# Side-chain swaps in a minibinder against a bacterial cupin

The starting design is a 77-residue minibinder with three helices, modelled lying across the strands and loops of its target, a bacterial cupin. All structures and binding outcomes here are computed, and none is measured.

Target sequence: MQTSPFADNIVCRVLADDGTFPNNARLPLLLYPAAVILPDSDPARTFEDLFETNSWTNSWRNGIFGYHHYHSTAHEALGVCGGSARVQMGGPGGPEFDIRPADVIVIPAGVAHKNLESSGDFRVVGAYPAGQDWDMNFGKAGERPQADRNIADVACPEFDPVFGAAGPLARLWREIG

Starting design: DSDFLDEMQDKFPDSFKGKKVSKEKQKEFFEYFDKNIDRFYEDFKKQNPGSSGGKMTKEEFQKDFKDHLRQFFKNYQ

Predicted starting complex, target first:
Amino acid sequence: MQTSPFADNIVCRVLADDGTFPNNARLPLLLYPAAVILPDSDPARTFEDLFETNSWTNSWRNGIFGYHHYHSTAHEALGVCGGSARVQMGGPGGPEFDIRPADVIVIPAGVAHKNLESSGDFRVVGAYPAGQDWDMNFGKAGERPQADRNIADVACPEFDPVFGAAGPLARLWREIG
Amino acid sequence: DSDFLDEMQDKFPDSFKGKKVSKEKQKEFFEYFDKNIDRFYEDFKKQNPGSSGGKMTKEEFQKDFKDHLRQFFKNYQ
Repeated sequence: MQTSPFADNIVCRVLADDGTFPNNARLPLLLYPAAVILPDSDPARTFEDLFETNSWTNSWRNGIFGYHHYHSTAHEALGVCGGSARVQMGGPGGPEFDIRPADVIVIPAGVAHKNLESSGDFRVVGAYPAGQDWDMNFGKAGERPQADRNIADVACPEFDPVFGAAGPLARLWREIG
Repeated sequence: DSDFLDEMQDKFPDSFKGKKVSKEKQKEFFEYFDKNIDRFYEDFKKQNPGSSGGKMTKEEFQKDFKDHLRQFFKNYQ
């Protein structure tokens, strides 16, 4: 595994409950800029293979949904395989990020995310540790407190989706808890 | 203040739970969404003010929502 030349560029943000979206007060959102070298042909397959090697499976290819949403039953990794987007994390008051091909976002269970704007060719691969099934929640009454219980019960991933056993997720998620 | 996702969750409470949804229920889901598209698009625009929200036409909104939810349903087939 090649160490990232941008180790100081990794985004690590704990996103607290905002009253509507639970987010995750224990596990930080992680953004790995330019985390992989993408080939010209089939860059989505590159992410699928990488994520699968690190046991992040049950994958799909699509854009990011244009409404604030979160998964209460699963952690999620997104690999940007084409185009660009501006995304908002943690709900309407949360930080915005510009994402580009080769970036990876690791989204803890509970953390809201929304596509604010994207190029027409924007595409990600999404995957889940150990193939966790995911739900969809939109910050509506009736989702909580069951969503909070779900979030607390999501298993810690064994491997970082990009860096494996020795990656930033292992340090930043396991050493917190 | 209710929006179209509140309404879709109320009408189709099992469709967002990450479990199998029958082909017939999926059809009902998308037919209901399509029947109400004008109202739902206005709700979407209210939730997405600013220039970036103004880039999506009703047809693009409709396609984006349906494509995303088709993929979601497919993952639980």

Target residues are always labelled as such; the rest belong to the binder. In helix 1, D3 and D6 form salt bridges with target K140, while L5 rests against target Y67 and F138. The loop residue F16 lies on target M136 and F138, and the loop after helix 2 follows the target strand from K114 to E117. Helix 3 sets F65 and H68 against target F65, Q71 against target W60, and F72 and Y76 along target D133 to M136.

Each mutant is compared with the template, meaning the best design so far.

## 1. Y76N

Is the Y76N mutant better, worse or the same as the starting design for binding?

Prediction: Better. Both residues lie against target D133 and hydrogen-bond to the backbone of target W134. Neighbouring N75 gains contacts with target N58, S59 and W60, although Q9 leaves target F138. A smaller side chain may let the end of helix 3 settle closer. This mutant becomes the template.

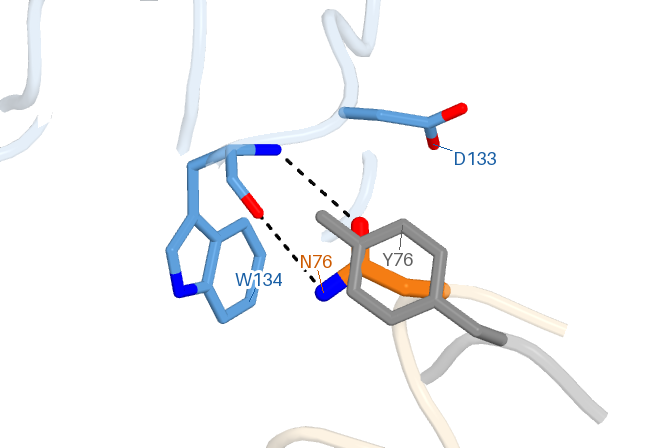
Y76N beside target D133 and W134, with the old side chain gray, the new one orange and target residues blue. The close-ups each come from a single predicted structure, whose polar contacts are dashed; the description keeps to bonds found in a majority of the models.

## 2. F65Y

Does F65Y compromise recognition of the target?

Prediction: Yes, severely. The helix 3 ring still meets target F65, but N75 loses a hydrogen bond to target N58. The added hydroxyl may be costly to bury in a nonpolar contact. The template keeps phenylalanine.

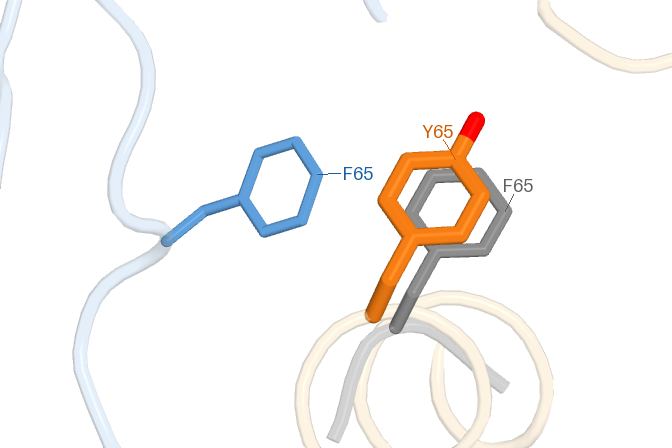
The binder's F65Y swap beside target F65.

## 3. S52N, D67L and H68S

Does this triple mutant bind more tightly than the template?

Prediction: No, binding is much weaker. H68 lies against target N62 and F65, whereas serine keeps only the latter contact. Position 52 shifts its glancing contact from target L116 to E117, position 67 still grazes target N62, and N75 loses hydrogen bonds to target N58. Losing the histidine ring may matter, but no swap is isolated, and none is kept.

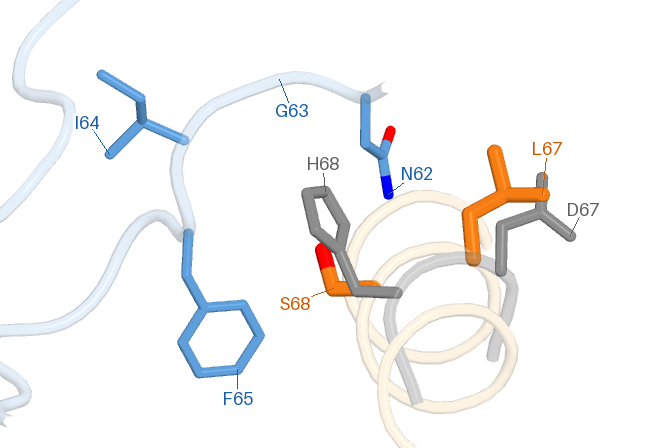
H68S and D67L near target N62, G63, I64 and F65.

## 4. F16S

Is F16S better, worse or the same for binding?

Prediction: Worse. F16 covers target M136 and F138 and forms a backbone hydrogen bond with the former. Serine only brushes target D135 and M136, and Q9 and N75 also lose hydrogen bonds. The ring probably anchors this loop on a hydrophobic patch. F16 stays.

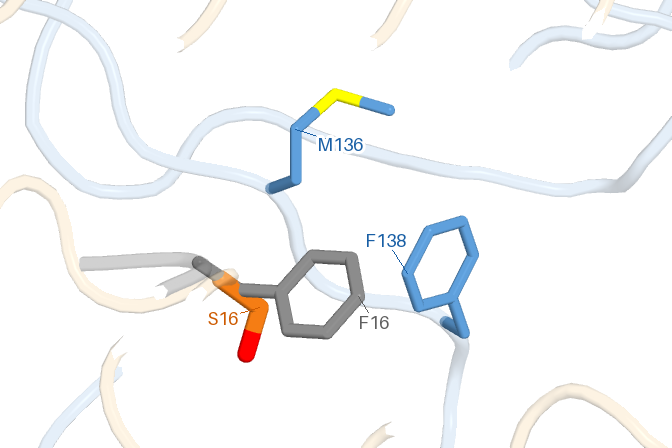
F16S beside target M136 and F138.

## 5. D3N, L5F and F44L

Do D3N, L5F and F44L together compromise recognition?

Prediction: Yes, severely, and the mutant cannot be placed reliably on the target. In the template, D3 pairs with target K140, L5 contacts target Y67 and F138, and F44 in helix 2 also meets target Y67. Removing a charge or reshaping this hydrophobic cluster could be responsible. The template is unchanged.

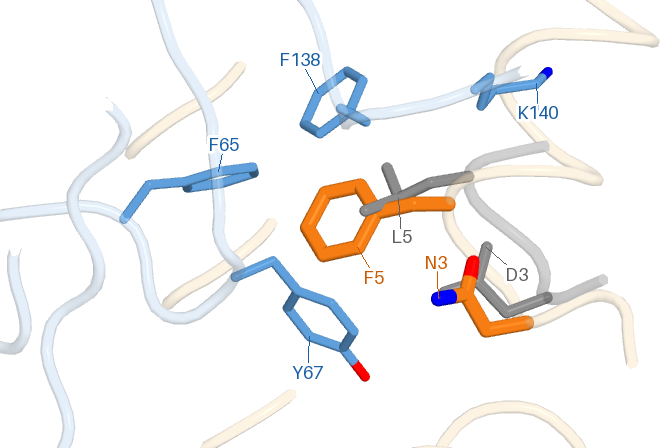
L5F and D3N with target F65, Y67, F138 and K140.

## 6. D6S and Q47D

Does the mutant with D6S and Q47D bind more tightly than the template?

Prediction: Yes, it binds more tightly. Position 6 loosens its contact with target K140, while Q9 regains target F138. Q47 has no consistent partner in the template, but D47 lightly touches target Y67 and K114. A negative charge near that lysine may help, though the swaps are not tested separately. Both enter the template.

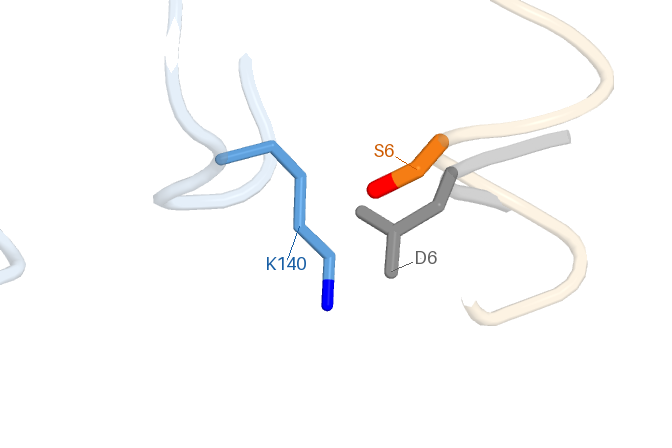
D6S beside target K140.

## 7. F4I, S52A and L69S

With F4I, S52A and L69S, is binding better, worse or the same?

Prediction: Far worse, with no dependable model of the complex. In the template, F4 leans on target Y67, S52 skims target L116, and L69 has no persistent target contact. Losing the ring could weaken the interface, or serine at 69 could loosen the binder's own core. None is carried forward.

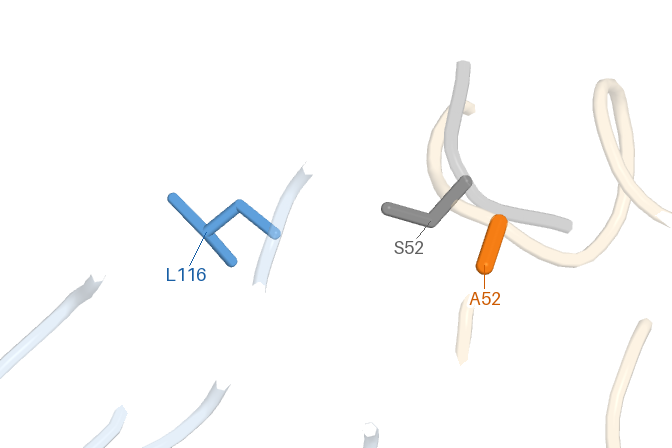
S52A near target L116, with the mutant laid onto the earlier design's pose.

## 8. Q71E

Does Q71E compromise recognition of the target?

Prediction: Yes, greatly. Either side chain rests on target W60, but Q9 loses contact with target K140, and N75 loses a hydrogen bond to the backbone of target N58. The shape hardly changes, so a negative charge against the tryptophan ring is a plausible cause. Q71 stays.

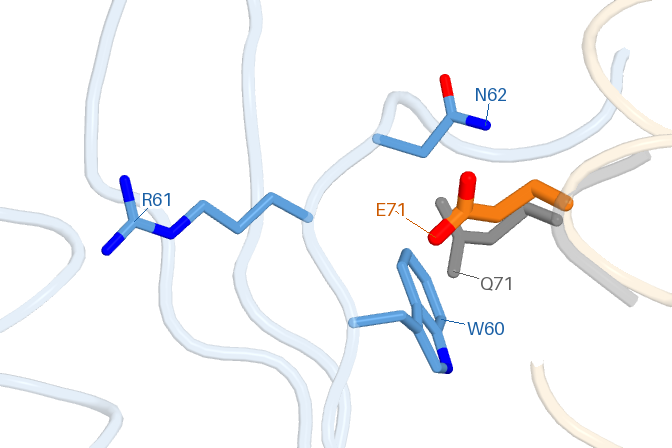
Q71E beside target W60, R61 and N62.

## 9. K17T and N76Y

Do K17T and N76Y make the binder hold more tightly?

Prediction: No, binding is far weaker, and its geometry is uncertain. In the template, K17 only grazes target D135, and N76 hydrogen-bonds to the backbone of target W134. A penalty for tyrosine would agree with mutant 1, but K17T may contribute. Neither is kept.

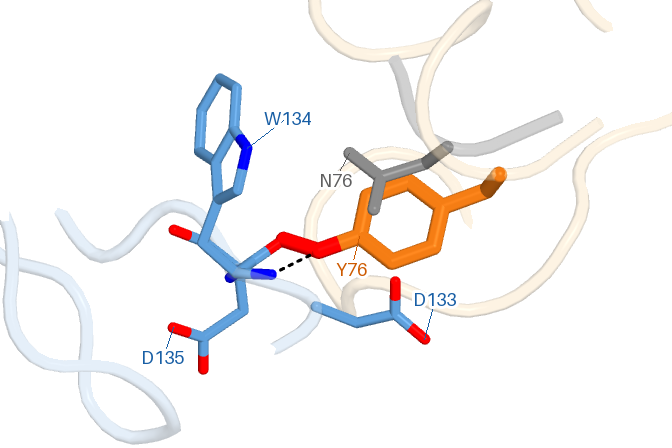
N76Y beside target D133, W134 and D135.

## 10. K55Y and F65Y

Is the mutant with K55Y and F65Y better, worse or the same for binding?

Prediction: Far worse, and no trustworthy placement emerges. The template's K55 sits at the edge of target E117, so tyrosine removes a potentially helpful positive charge. F65Y alters the ring facing target F65 and, judging by mutant 2, could be enough to explain the loss. The template stands.

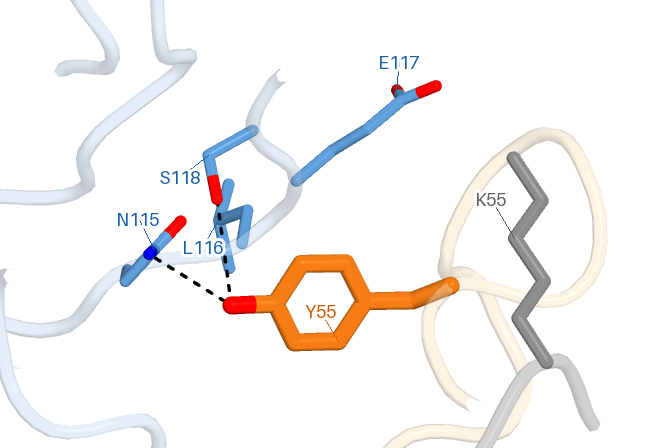
K55Y near target N115, L116, E117 and S118.

## 11. G53V

Does G53V compromise recognition of the target?

Prediction: No, recognition improves. Glycine makes no lasting contact from this loop, whereas valine settles against target N115 and L116. Its compact nonpolar side chain probably covers exposed strand surface and may also stiffen the loop. V53 joins the template.

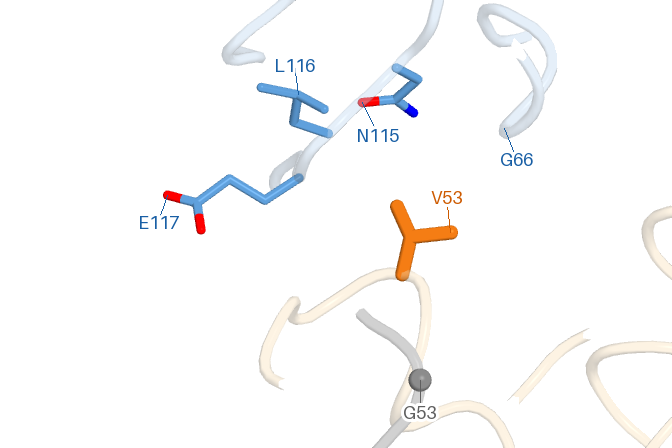
G53V near target G66, N115, L116 and E117, with the old binder laid onto the new pose.

## 12. D3E

Does the D3E mutant bind more tightly than the template?

Prediction: No, binding is essentially unchanged. The longer acid gives up the salt bridge to target K140, but D10 takes it over, and S2 gains contact with target Y67. The lysine seems able to accept different acidic partners from helix 1. The template keeps D3.

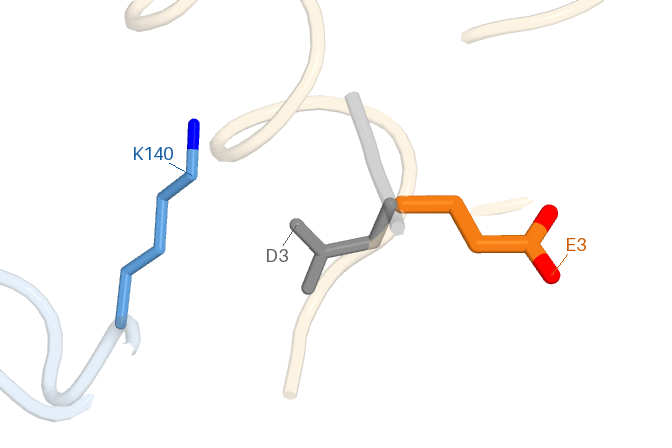
D3E near target K140.

## 13. S6N and F44L

Do S6N and F44L leave binding better, worse or the same?

Prediction: Far worse, without a reliable bound arrangement. In the template, S6 makes only slight contact with target K140, while F44 presses on target Y67. F44L also appears in mutant 5, which casts suspicion on losing that ring, although it is never tested alone. Both swaps are dropped.

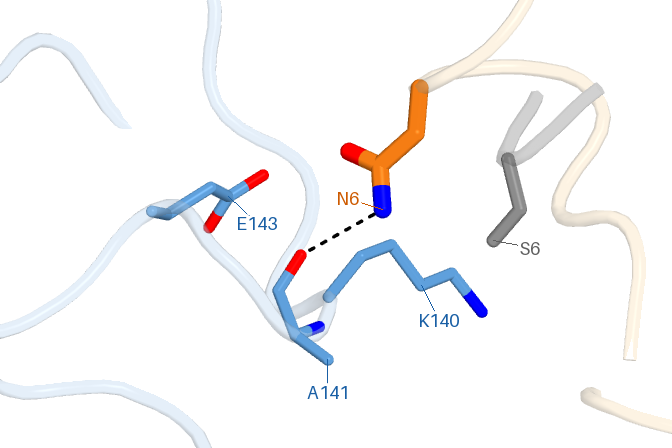
S6N near target K140, A141 and E143.

## 14. F16Y

Does F16Y compromise recognition of the target?

Prediction: Yes, recognition is compromised. Tyrosine keeps the backbone hydrogen bond to target M136 and the contact with target F138, but no longer nestles against the methionine. Serine also loses that packing, suggesting that this patch prefers a wholly nonpolar ring. F16 stays.

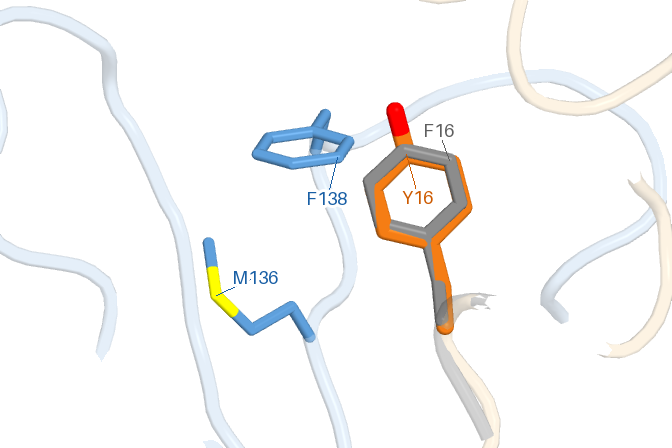
F16Y beside target M136 and F138.

## 15. Q9H, F16S and S52R

Does this triple mutant bind more tightly than the template?

Prediction: No, binding is much weaker, and the binder's position is unresolved. The template's Q9 lies against target F138 and K140 and hydrogen-bonds to target E143, while S52 contacts target E117. F16S, unfavorable alone, removes the ring from target M136 and F138, and the bulkier residues at 9 and 52 may add to the cost. None is kept.

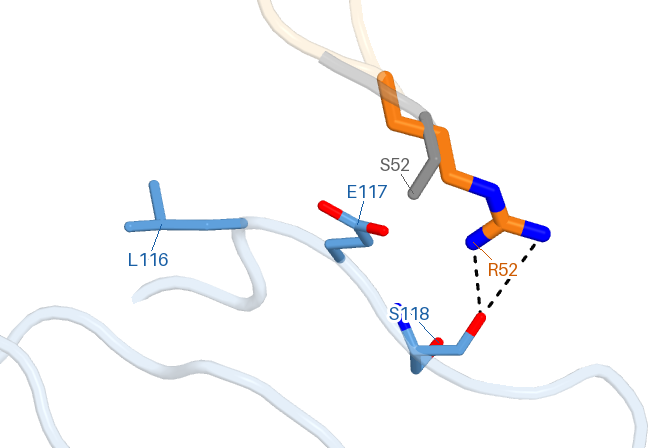
S52R near target L116, E117 and S118.

## 16. K17S and S51T

Is the mutant with K17S and S51T better, worse or the same for binding?

Prediction: About the same. Before and after, position 17 just reaches target D135 and position 51 just reaches target L116. These marginal loop contacts appear to tolerate small polar replacements. The template is unchanged.

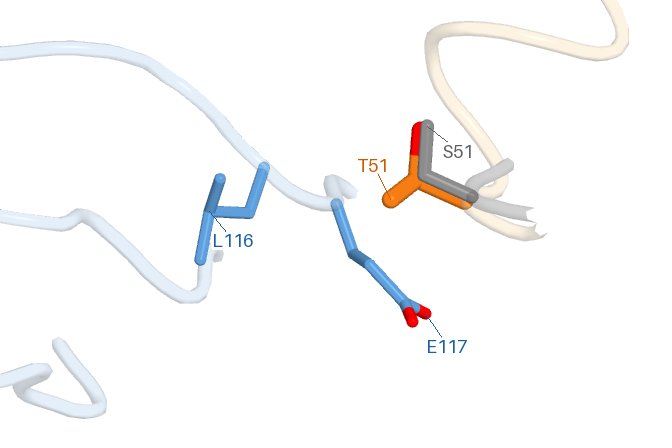
S51T near target L116 and E117.

## 17. S6D, L69F and N76H

Do S6D, L69F and N76H together compromise recognition?

Prediction: No, recognition improves. D6 sits more fully against target K140, and F69, like the leucine before it, meets target F65. H76 keeps asparagine's contacts and adds packing against target W134. Elsewhere, S2 reaches target Y67, L5 reaches target F65, D10 replaces D3 in the salt bridge, and N75 loses a hydrogen bond to target N58. Contacts between rings may help, but no swap can be credited alone. All three enter the template.

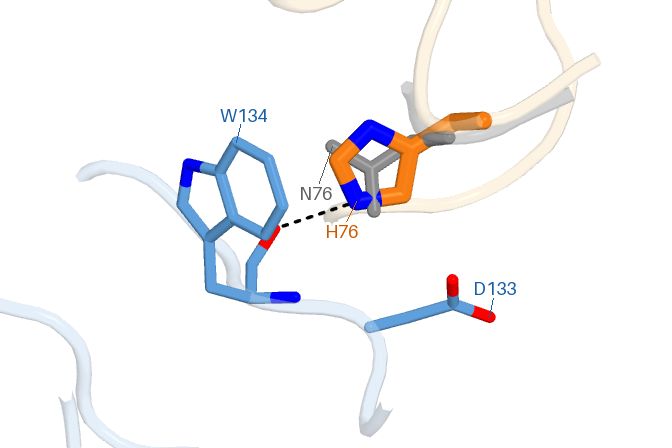
N76H beside target D133 and W134.

## 18. N48V, V53L and H68M

Do N48V, V53L and H68M give tighter binding than the template?

Prediction: No, binding is far weaker. Valine cannot replace the hydrogen bond from N48 to target K114. L53 meets target G66 instead of target N115 and L116. M68 keeps target F65 and reaches target M136, but loses target N62 and the hydrogen bond to the backbone of target G63. L5 and S52 also lose contacts. Both missing hydrogen bonds and poorer loop fit may contribute. The template stands.

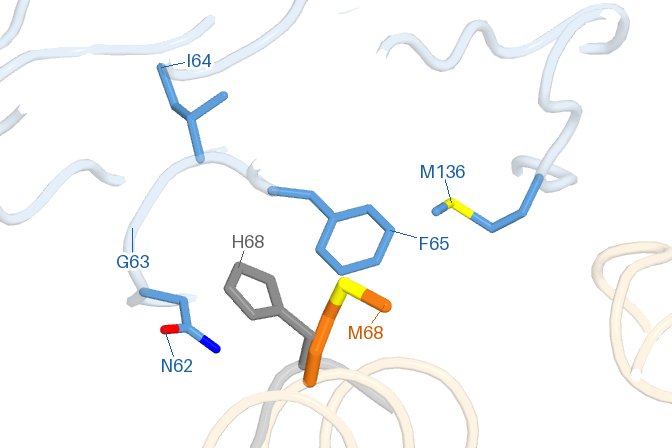
H68M among target N62, G63, I64, F65 and M136.

## What this target wants from a binder

The best design is mutant 17, predicted to bind far better than the start. It carries Q47D, G53V, L69F and Y76H, with position 6 back at aspartate.

Final design: DSDFLDEMQDKFPDSFKGKKVSKEKQKEFFEYFDKNIDRFYEDFKKDNPGSSVGKMTKEEFQKDFKDHFRQFFKNHQ

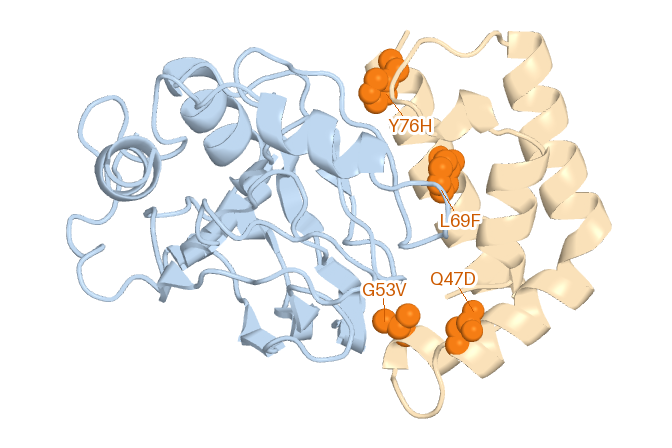
The final complex, with the target pale blue, the binder pale orange and side chains that differ from the start as orange spheres.

The predictions favor nonpolar side chains against the target's hydrophobic loop residues: F16 on target M136 and F138, F65 and F69 on target F65, and F4, L5 and F44 around target Y67. Single swaps support phenylalanine at 16 and 65. The others rest on modelled contacts and combined swaps, while F72, lying along target W134 to M136, is never varied.

Around these, the predictions favor valine over glycine at 53, neutral glutamine at 71, and a polar residue smaller than tyrosine at 76. Q9, D47, N48, H68 and N75 supply modelled hydrogen bonds, and an acid in helix 1 pairs with target K140, though its exact position seems flexible.

They argue against adding a hydroxyl to the ring at 16 or 65, shrinking 16 to serine, or placing an acid at 71 beside target W60. Less certainly, since the evidence comes from combined swaps, they also disfavor replacing F44 or H68.